# Nanobody replacements against immunity protein 53

In its starting model, the nanobody covered a strand, the loop before it and a neighbouring helix on immunity protein 53, from a Bacteroidota polymorphic toxin system. All structures and binding outcomes here were computed, and none was measured.

Target sequence: MIKWLQNWYYQLCDGEWEHQNRIRIETIDNPGWSIEIDISKCGSDILPKSWTLYELSDNNWIGFKIHDRIFYAAGDSFKLEVLISLFRELTEKGEIKEEYIWSIINSK

Starting nanobody: QVQLVESGGGSVQAGGSLRLSCAASGRTFSIKYIAWFRQAPGKERENVAVILWKEDFTYYAESVKGRFTISRDNAKNTVYLQMNSLKPEDTAVYYCAAQLIPEDDSGGRGSSLYWGQGTQVTVSS

A model of the two together, with the target as the first chain:
Amino acid sequence: MIKWLQNWYYQLCDGEWEHQNRIRIETIDNPGWSIEIDISKCGSDILPKSWTLYELSDNNWIGFKIHDRIFYAAGDSFKLEVLISLFRELTEKGEIKEEYIWSIINSK
Amino acid sequence: QVQLVESGGGSVQAGGSLRLSCAASGRTFSIKYIAWFRQAPGKERENVAVILWKEDFTYYAESVKGRFTISRDNAKNTVYLQMNSLKPEDTAVYYCAAQLIPEDDSGGRGSSLYWGQGTQVTVSS
């Protein structure tokens, strides 16, 4: 997933976007990870989505929202790569379907 | 807020059937999905099945596929779990949980799941 995100970022760089926008990857106090990515250059058919939590346990959860052309996702301490996978799914399919979400959080 | 009450648990012999109910009250119009979970002694809680409140989507854990069926009656604010061909490995406390659609998209870390109290299912060999 890291190489995919690097390539995606590189392909968006046009001399202008990368100076006004950023990718944020942070730890959060729940504990866990969050990512925040500007999607203004992604397809305009990506619809807003209210924050939704998908939880199996205190140590197995993810959530995301799409608001103001920003993708925000969070998950438990072991979900960083899963969060990037959610973003990839969004960019490749234009949405993240429920079957993808429930399948990925139930994977072992 | 939403309150959830499970019912229909009990003891059955292997190969038997049970039907669990999850009755929702409160702000039920905001429910995104209802999920069934189970927790066996000494094991982590695991997701068993999921149903979306307003869409035709269901999900089943591989261990229960073909044996369990989740359904809903929105007029009664109730979700059902039909459990057929029960095995001793299905013995657990079964919980329903609800995730709500937030009214406010503040970008916080999310809303809490609302949990029922649980109902015991015991399958004897």
């Amino acid at each position: 997933m890291i190489k995919w995100l690097q390539n995606w970022y590189y392909q968006l760089c046009d001399g202008e976007w990368e100076h006004q926008n950023r990718i944020r990857i942070e730890t959060i106090d729940n504990p866990g990870w969050s990512i925040e990515i500007d999607i203004s250059k992604c397809g305009s058919d990506i619809l807003p989505k209210s924050w939704t939590l998908y939880e199996l346990s205190d140590n197995n959860w993810i959530g995301f929202k799409i608001h103001d052309r920003i993708f925000y996702a969070a998950g438990d301490s072991f979900k960083l790569e899963v969060l990037i996978s959610l973003f990839r799914e969004l960019t490749e399919k234009g949405e993240i379907k429920e079957e993808y979400i429930w399948s990925i959080i139930n994977s072992k | 807020q939403v309150q959830l009450v499970e019912s229909g648990g009990g003891s059955v012999q292997a190969g038997g059937s049970l039907r669990l109910s999850c009755a929702a009250s409160g702000r039920t119009f905001s429910i995104k999905y209802i999920a069934w979970f189970r927790q066996a002694p000494g094991k982590e809680r695991e997701n068993v099945a999921v149903i979306l409140w307003k869409e035709d989507f269901t999900y089943y854990a591989e261990s229960v596929k073909g044996r369990f069926t989740i359904s809903r009656d929105n007029a009664k604010n109730t979700v059902y779990l039909q459990m057929n061909s029960l095995k001793p490995e299905d013995t657990a406390v079964y919980y329903c949980a609800a995730q709500l659609i937030p009214e406010d998209d503040s970008g916080g870390r999310g809303s809490s799941l609302y949990w029922g109290q649980g109902t015991q299912v015991t399958v004897s060999s």

Numbering runs sequentially along each chain, not by an antibody scheme. The binder's CDR2 lay against target Glu98, Glu99 and Trp102 in the helix, while CDR3 and the framework met the target stretch from Trp51 to Leu56. Each step was compared with the working design, the best so far, and replacements were kept only where stated.

## Step 1: Tyr59→Lys and Gly110→Asn

Binder Tyr59, in CDR2, rested against target Trp102 and Asn106 and hydrogen-bonded to the latter. Gly110, in CDR3, had no stable contact. The pair's predicted effect on binding was strongly unfavorable. The variant could not be placed reliably, so neither replacement could be singled out, although losing an aromatic ring may have contributed.

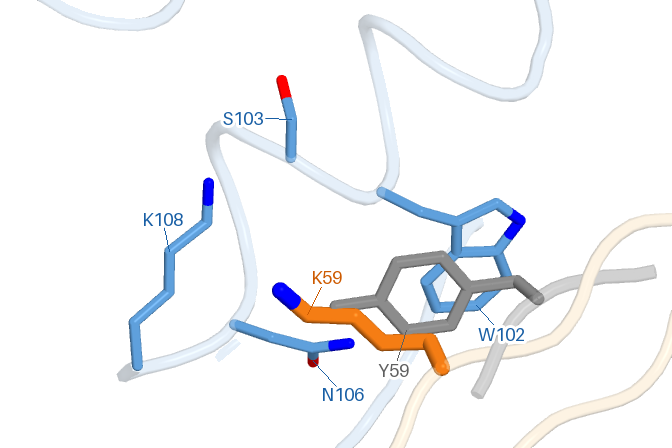
Tyr59→Lys near target Trp102 and Asn106, with the old side chain gray, the new one orange and target residues blue. Dashes in these pictures mark polar contacts in a single prediction; the text counts only contacts that most of the models share.

## Step 2: Tyr59→Trp

The same tyrosine, beside target Trp102 and Asn106, became tryptophan. According to the model, this likely enhanced binding. Trp59 touched both residues without the hydrogen bond, and binder Gln99 gained a bond to the backbone of target Glu55. A broader aromatic face probably mattered more than the hydroxyl. Trp59 entered the working design.

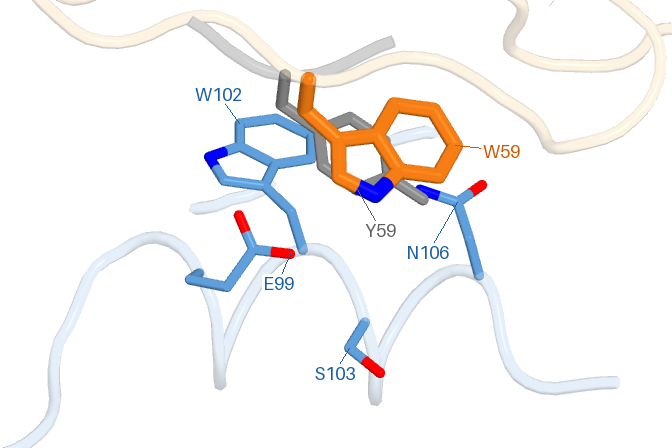
Tyr59→Trp beside target Glu99, Trp102 and Asn106.

## Step 3: Arg109→Pro

Arg109, in CDR3, formed salt bridges with target Glu55 and Asp58, touched Asn30 and Trp61, and hydrogen-bonded to the Ser57 backbone. The proline variant was predicted to underperform the working design. Pro109 lay instead against target Ile28, Trp51 and Tyr72, packing that apparently did not by itself repay the lost polar contacts.

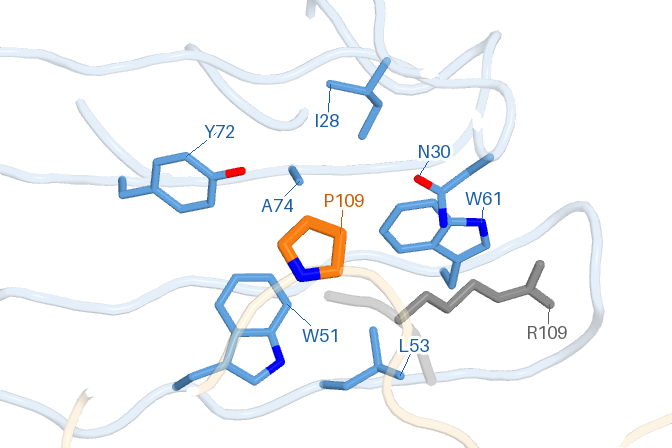
Arg109→Pro among target Ile28, Trp51, Trp61 and Tyr72.

## Step 4: Arg109→Gly

This replacement removed the side chain that paired with target Glu55 and Asp58. Given glycine, the model expected diminished binding. Gly109 only grazed target Asn30 and Trp61, which suggested that the salt bridges had been given up with little in return.

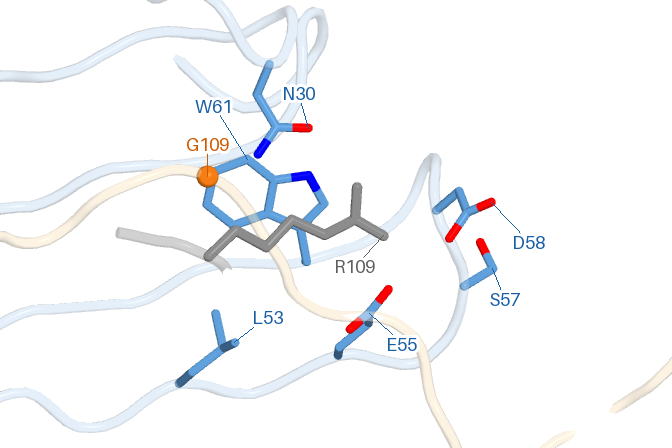
Arg109→Gly near target Asn30, Glu55, Asp58 and Trp61.

## Step 5: Arg109→Ser and Leu113→Gln

The salt-bridging arginine was replaced together with CDR3 Leu113, which leaned on target Glu55. The computed effect on binding was very unfavorable. Ser109 held no lasting contact, and Gln113 scarcely reached target Glu55. Lost charge pairing and lost nonpolar packing may both have counted.

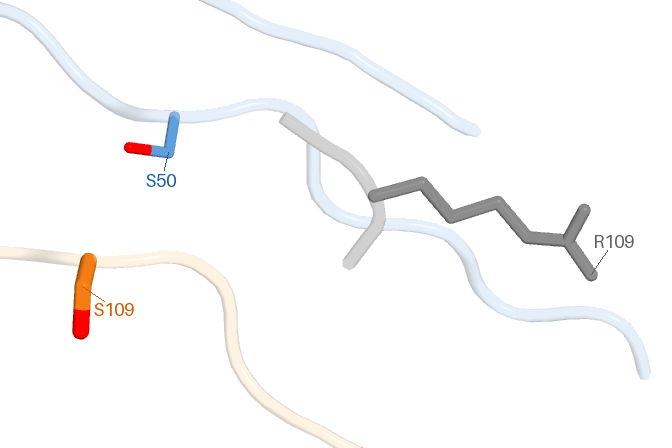
Arg109→Ser near target Ser50, with the old binder overlaid on the new pose.

## Step 6: Val50→Tyr

Val50, in CDR2, touched only target Trp102. From what the model said, tyrosine likely enhanced binding. Tyr50 reached target Tyr54, Glu98 and Trp102 and hydrogen-bonded to Glu98, probably helping by spanning strand and helix. The pose shifted, and binder Lys32 traded its salt bridge with target Glu98 for hydrogen bonds to target Ser50 and Trp51. Tyr50 was carried forward.

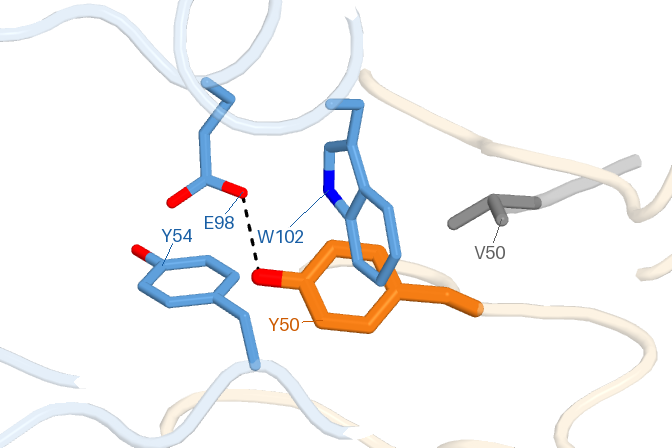
Val50→Tyr among target Tyr54, Glu98 and Trp102.

## Step 7: Trp59→Tyr and Gly108→Tyr

Binder Trp59 now lay against target Leu56 and Trp102, and the backbone of CDR3 Gly108 hydrogen-bonded to target Trp51. In prediction, the pair fell far short of the working design. Tyr59 kept target Trp102 and bonded to Asn106 but left Leu56, while Tyr108 exchanged the backbone bond for contact with target Tyr72. Either change could have been costly.

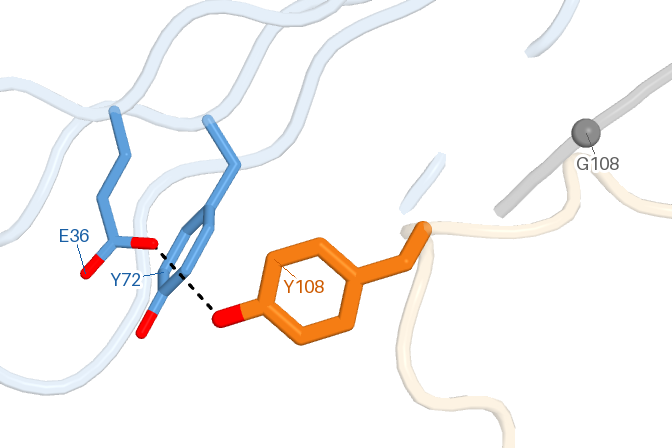
Gly108→Tyr near target Glu36 and Tyr72, with the old binder overlaid on the new pose.

## Step 8: Lys32→Tyr

Lys32, in CDR1, hydrogen-bonded to target Ser50 and Thr52 and to the backbone of Ser50 and Trp51. With tyrosine there, the model expected weaker binding. Tyr32 bonded to target Lys49 and Glu98 and touched Thr52, while binder Gln99 and Gly108 lost their bonds to target Trp51. Lysine's amino group, able to donate several hydrogen bonds, probably suited this loop better.

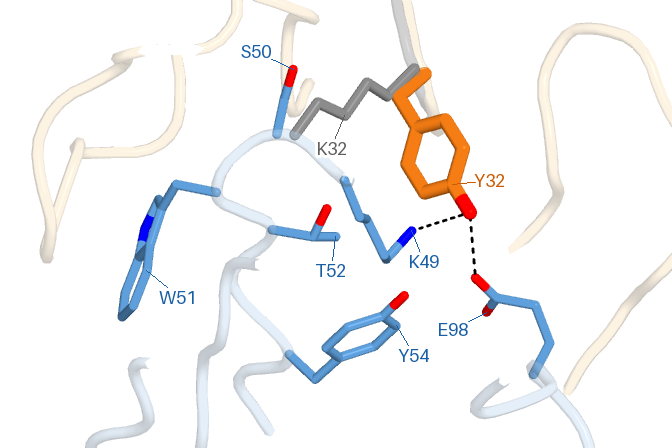
Lys32→Tyr beside target Lys49, Ser50, Trp51, Thr52 and Glu98.

## Step 9: Gln99→Tyr

Gln99, in CDR3, hydrogen-bonded to the target backbone at Trp51 and Leu53 and rested on Thr52. The predicted effect on binding was about neutral. Tyr99 kept the first bond and touched all three residues. That packing may have offset the loss of the second bond and of several made by binder Lys32.

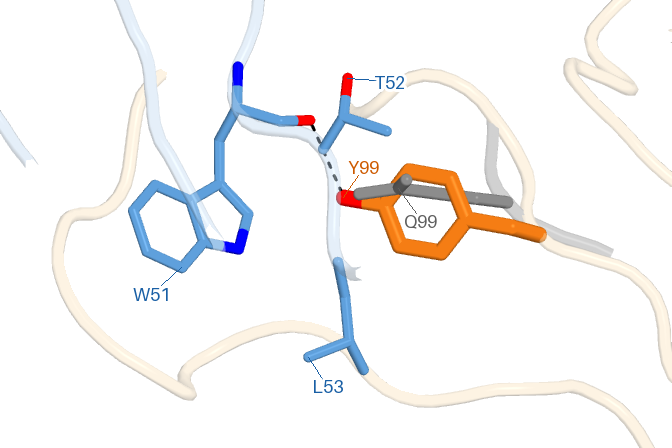
Gln99→Tyr along target Trp51, Thr52 and Leu53.

## Step 10: Asp105→Ser

Asp105, in CDR3, only brushed target Ser50 and Lys65. By the model's account, serine likely had little effect on binding. Ser105 stayed in marginal contact with target Lys65, so the acidic side chain seemed to contribute little in this pose.

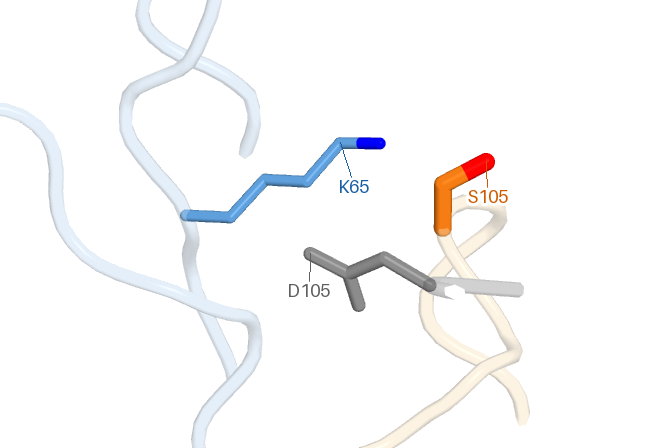
Asp105→Ser near target Lys65, with the old binder overlaid on the new pose.

## Step 11: Gly107→Leu

Gly107, in CDR3, made faint contact with target Trp51 and Lys65. The leucine variant roughly matched the working design in predicted binding. Leu107 settled against both residues and target Tyr72, and the contacts did not explain why this brought no gain.

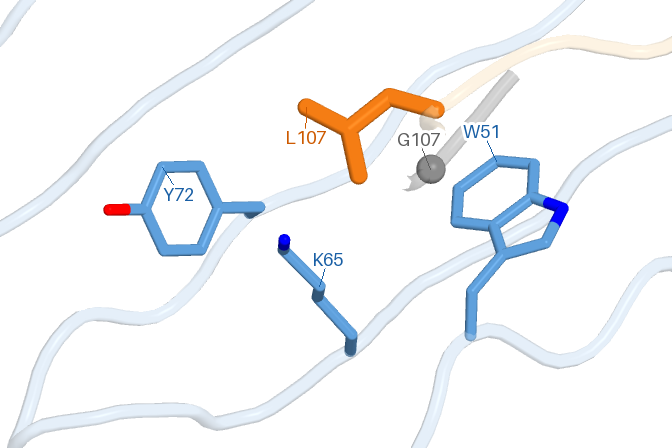
Gly107→Leu beside target Trp51, Lys65 and Tyr72.

## Step 12: Trp59→Tyr and Gln99→Arg

Binder Trp59 covered target Leu56 and Trp102, and binder Gln99 held the target backbone at Trp51 and Leu53. Given both replacements, the model expected greatly diminished binding. No dependable pose emerged to show why. Tyrosine had already trailed tryptophan at position 59, but arginine's share remained unknown.

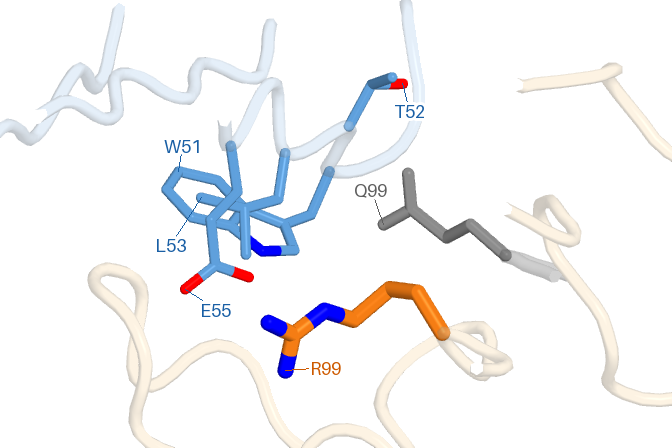
Gln99→Arg near target Trp51, Thr52, Leu53 and Glu55.

## Step 13: Gly108→Leu

Binder Gly108 met target Trp51 through a backbone hydrogen bond. The modelled effect of leucine on binding was essentially neutral. Leu108 gave up that bond and leaned on target Tyr72, plausibly an even trade.

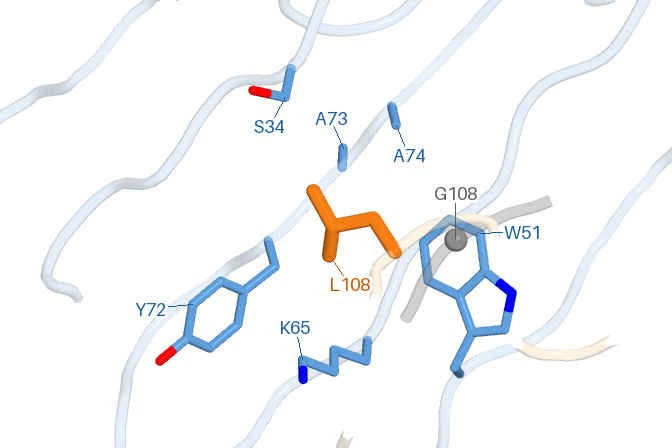
Gly108→Leu near target Trp51, Lys65 and Tyr72.

## Step 14: Gln99→Asn

Binder Gln99, bonded to the target backbone at Trp51 and Leu53, was shortened by one methylene. From what the model said, this likely diminished binding sharply. Asn99 made neither bond and only skimmed target Thr52 and Leu53. Since tyrosine had been tolerated, reach probably mattered more than the amide itself.

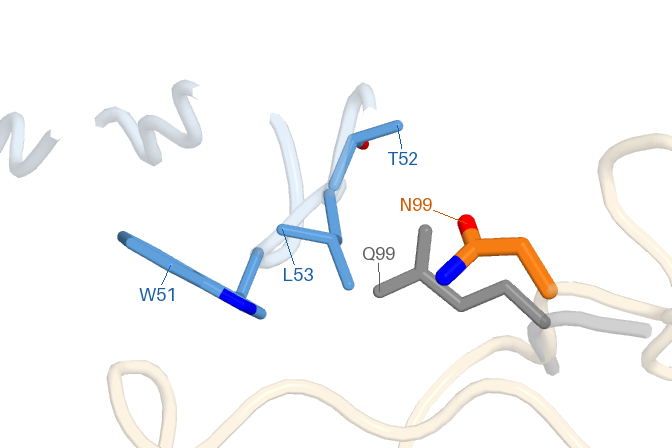
Gln99→Asn along target Trp51, Thr52 and Leu53.

## Step 15: Tyr50→Met and Gly107→Leu

Binder Tyr50 engaged target Tyr54, Glu98 and Trp102, whereas binder Gly107 hardly met target Trp51 and Lys65. The pair was predicted to underperform the working design by a wide margin. Met50 retained only target Trp102, Leu107 repeated its earlier contacts, and the pose shifted. Because Leu107 alone had been neutral, losing the tyrosine's ring and hydroxyl was the likelier cause.

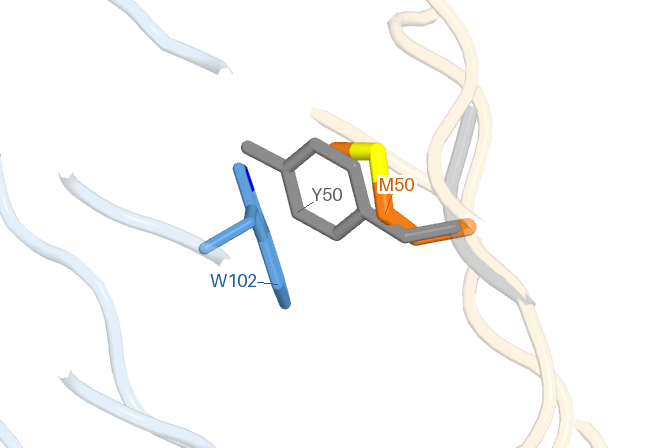
Tyr50→Met beside target Trp102, with the old binder overlaid on the new pose.

## Step 16: Gly108→Phe and Arg109→Pro

Binder Gly108 hydrogen-bonded to target Trp51, while binder Arg109 paired with target Glu55 and Asp58 and touched Asn30, Leu53 and Trp61. Given both replacements, the model expected improved binding.

Phe108 nestled among target Ser34, Trp51, Lys65, Tyr72, Ala73 and Ala74. Pro109 met target Trp51 and Ala74, and the backbone of binder Ser111 now bonded to target Trp51. Proline may have shaped the loop so that the ring could cover this largely nonpolar patch, outweighing the lost salt bridges. Phenylalanine was never tried alone, and proline alone had been unfavorable in an earlier design, so the credit went to the pair. Both were kept.

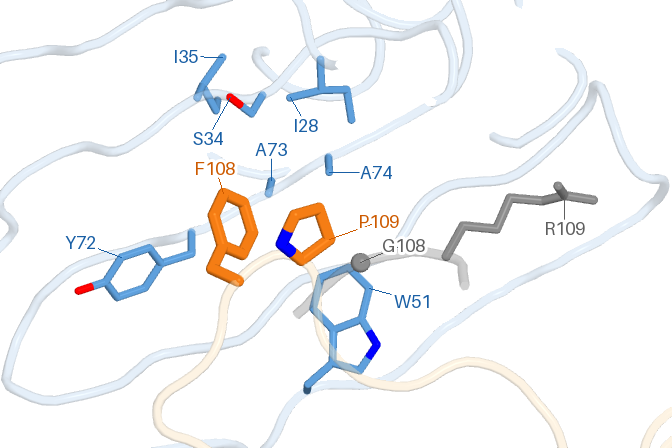
Gly108→Phe and Arg109→Pro among target Ser34, Trp51, Tyr72 and Ala74, with the old binder overlaid on the new pose.

## Step 17: Tyr50→Asn and Ser112→Pro

Binder Tyr50 spanned target Tyr54, Glu98 and Trp102, and CDR3 Ser112 lightly touched target Leu53. The predicted effect on binding was strongly unfavorable. Asn50 reached only target Trp102, while Pro112 stayed as peripheral as serine. The smaller residue at position 50 was a plausible cause, though strain from proline could not be excluded.

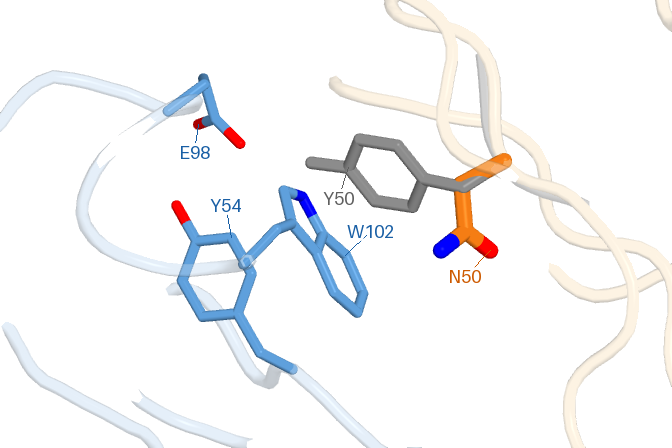
Tyr50→Asn among target Tyr54, Glu98 and Trp102.

## Step 18: Leu113→Ala

Binder Leu113 now rested on target Leu53. According to the model, alanine likely weakened binding greatly. The resulting pose was too uncertain for contacts to be read. Leucine may have supplied needed hydrophobic packing or supported the shape of CDR3.

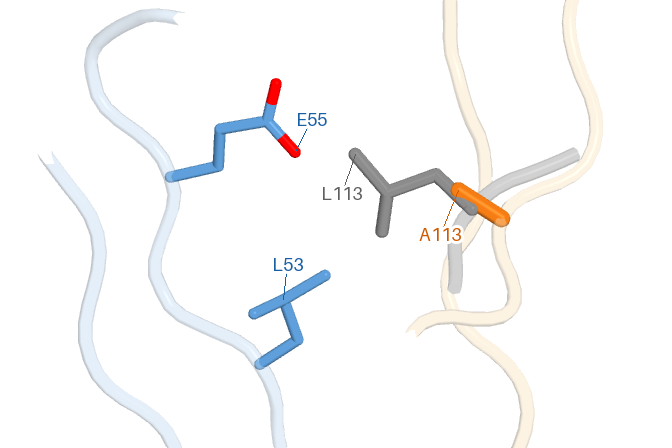
Leu113→Ala near target Leu53 and Glu55, with the variant overlaid on the earlier design's pose.

## Step 19: Leu52→Val

Leu52, in CDR2, lay against target Glu98. In predicted binding, the valine variant stood far below the working design. Val52 still touched that glutamate, so the local contacts did not explain the drop. Binder Pro102 and Asp105 lost contact with target Ser50, and Asp105 lost a bond to the target Trp51 backbone, hinting at an indirect effect.

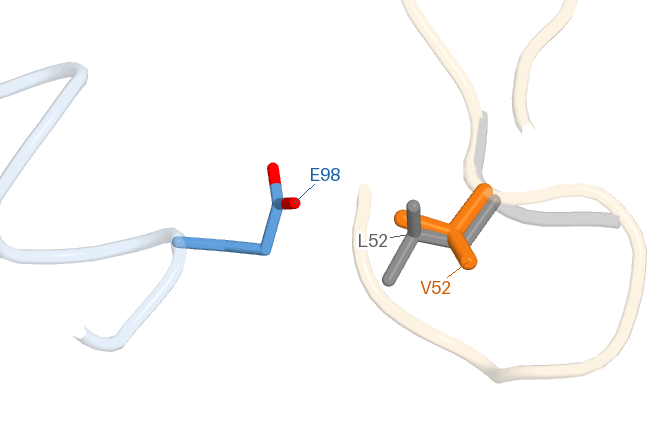
Leu52→Val beside target Glu98.

## The design with Val50→Tyr, Tyr59→Trp, Gly108→Phe and Arg109→Pro

The best design overall came from step 16. It was predicted to bind far better than the starting nanobody, and its interface was modelled with confidence.

Final nanobody: QVQLVESGGGSVQAGGSLRLSCAASGRTFSIKYIAWFRQAPGKERENVAYILWKEDFTWYAESVKGRFTISRDNAKNTVYLQMNSLKPEDTAVYYCAAQLIPEDDSGFPGSSLYWGQGTQVTVSS

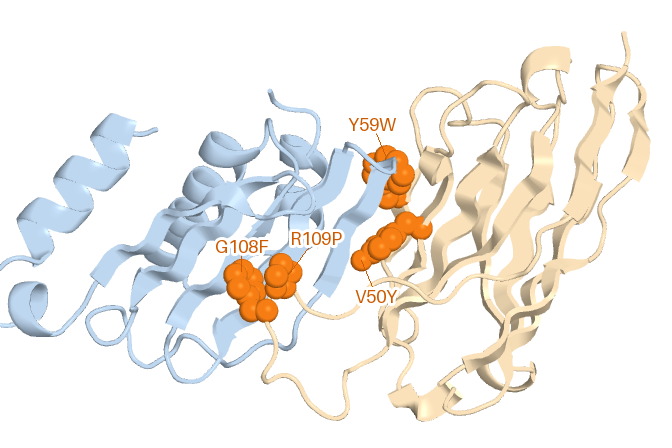
The final complex, with the target pale blue, the binder pale orange and the side chains changed from the start as orange spheres.

## What the predictions favored

At the target helix, the predictions favored large aromatic residues in CDR2: tyrosine at 50 to link target Tyr54, Glu98 and Trp102, and tryptophan at 59 to cover target Leu56 and Trp102. Leucine was preferred to valine at binder position 52. Binder Phe57 also lay on the helix but was never varied.

Along target Ser50 to Leu53, they favored long hydrogen-bond donors, namely binder Lys32 and Gln99 (with tyrosine tolerated at 99), alongside the nonpolar Leu113. Around target Trp51 and Tyr72, they favored binder Phe108 with Pro109, whereas leucine alone at 107 or 108 added nothing.

The predictions argued against shortening binder residues 52, 99 or 113, placing tyrosine at 32, and removing Arg109 other than in the Phe108 and Pro109 pairing. Every variant that gave up Tyr50 or Trp59 also fared far worse, although each carried a second replacement.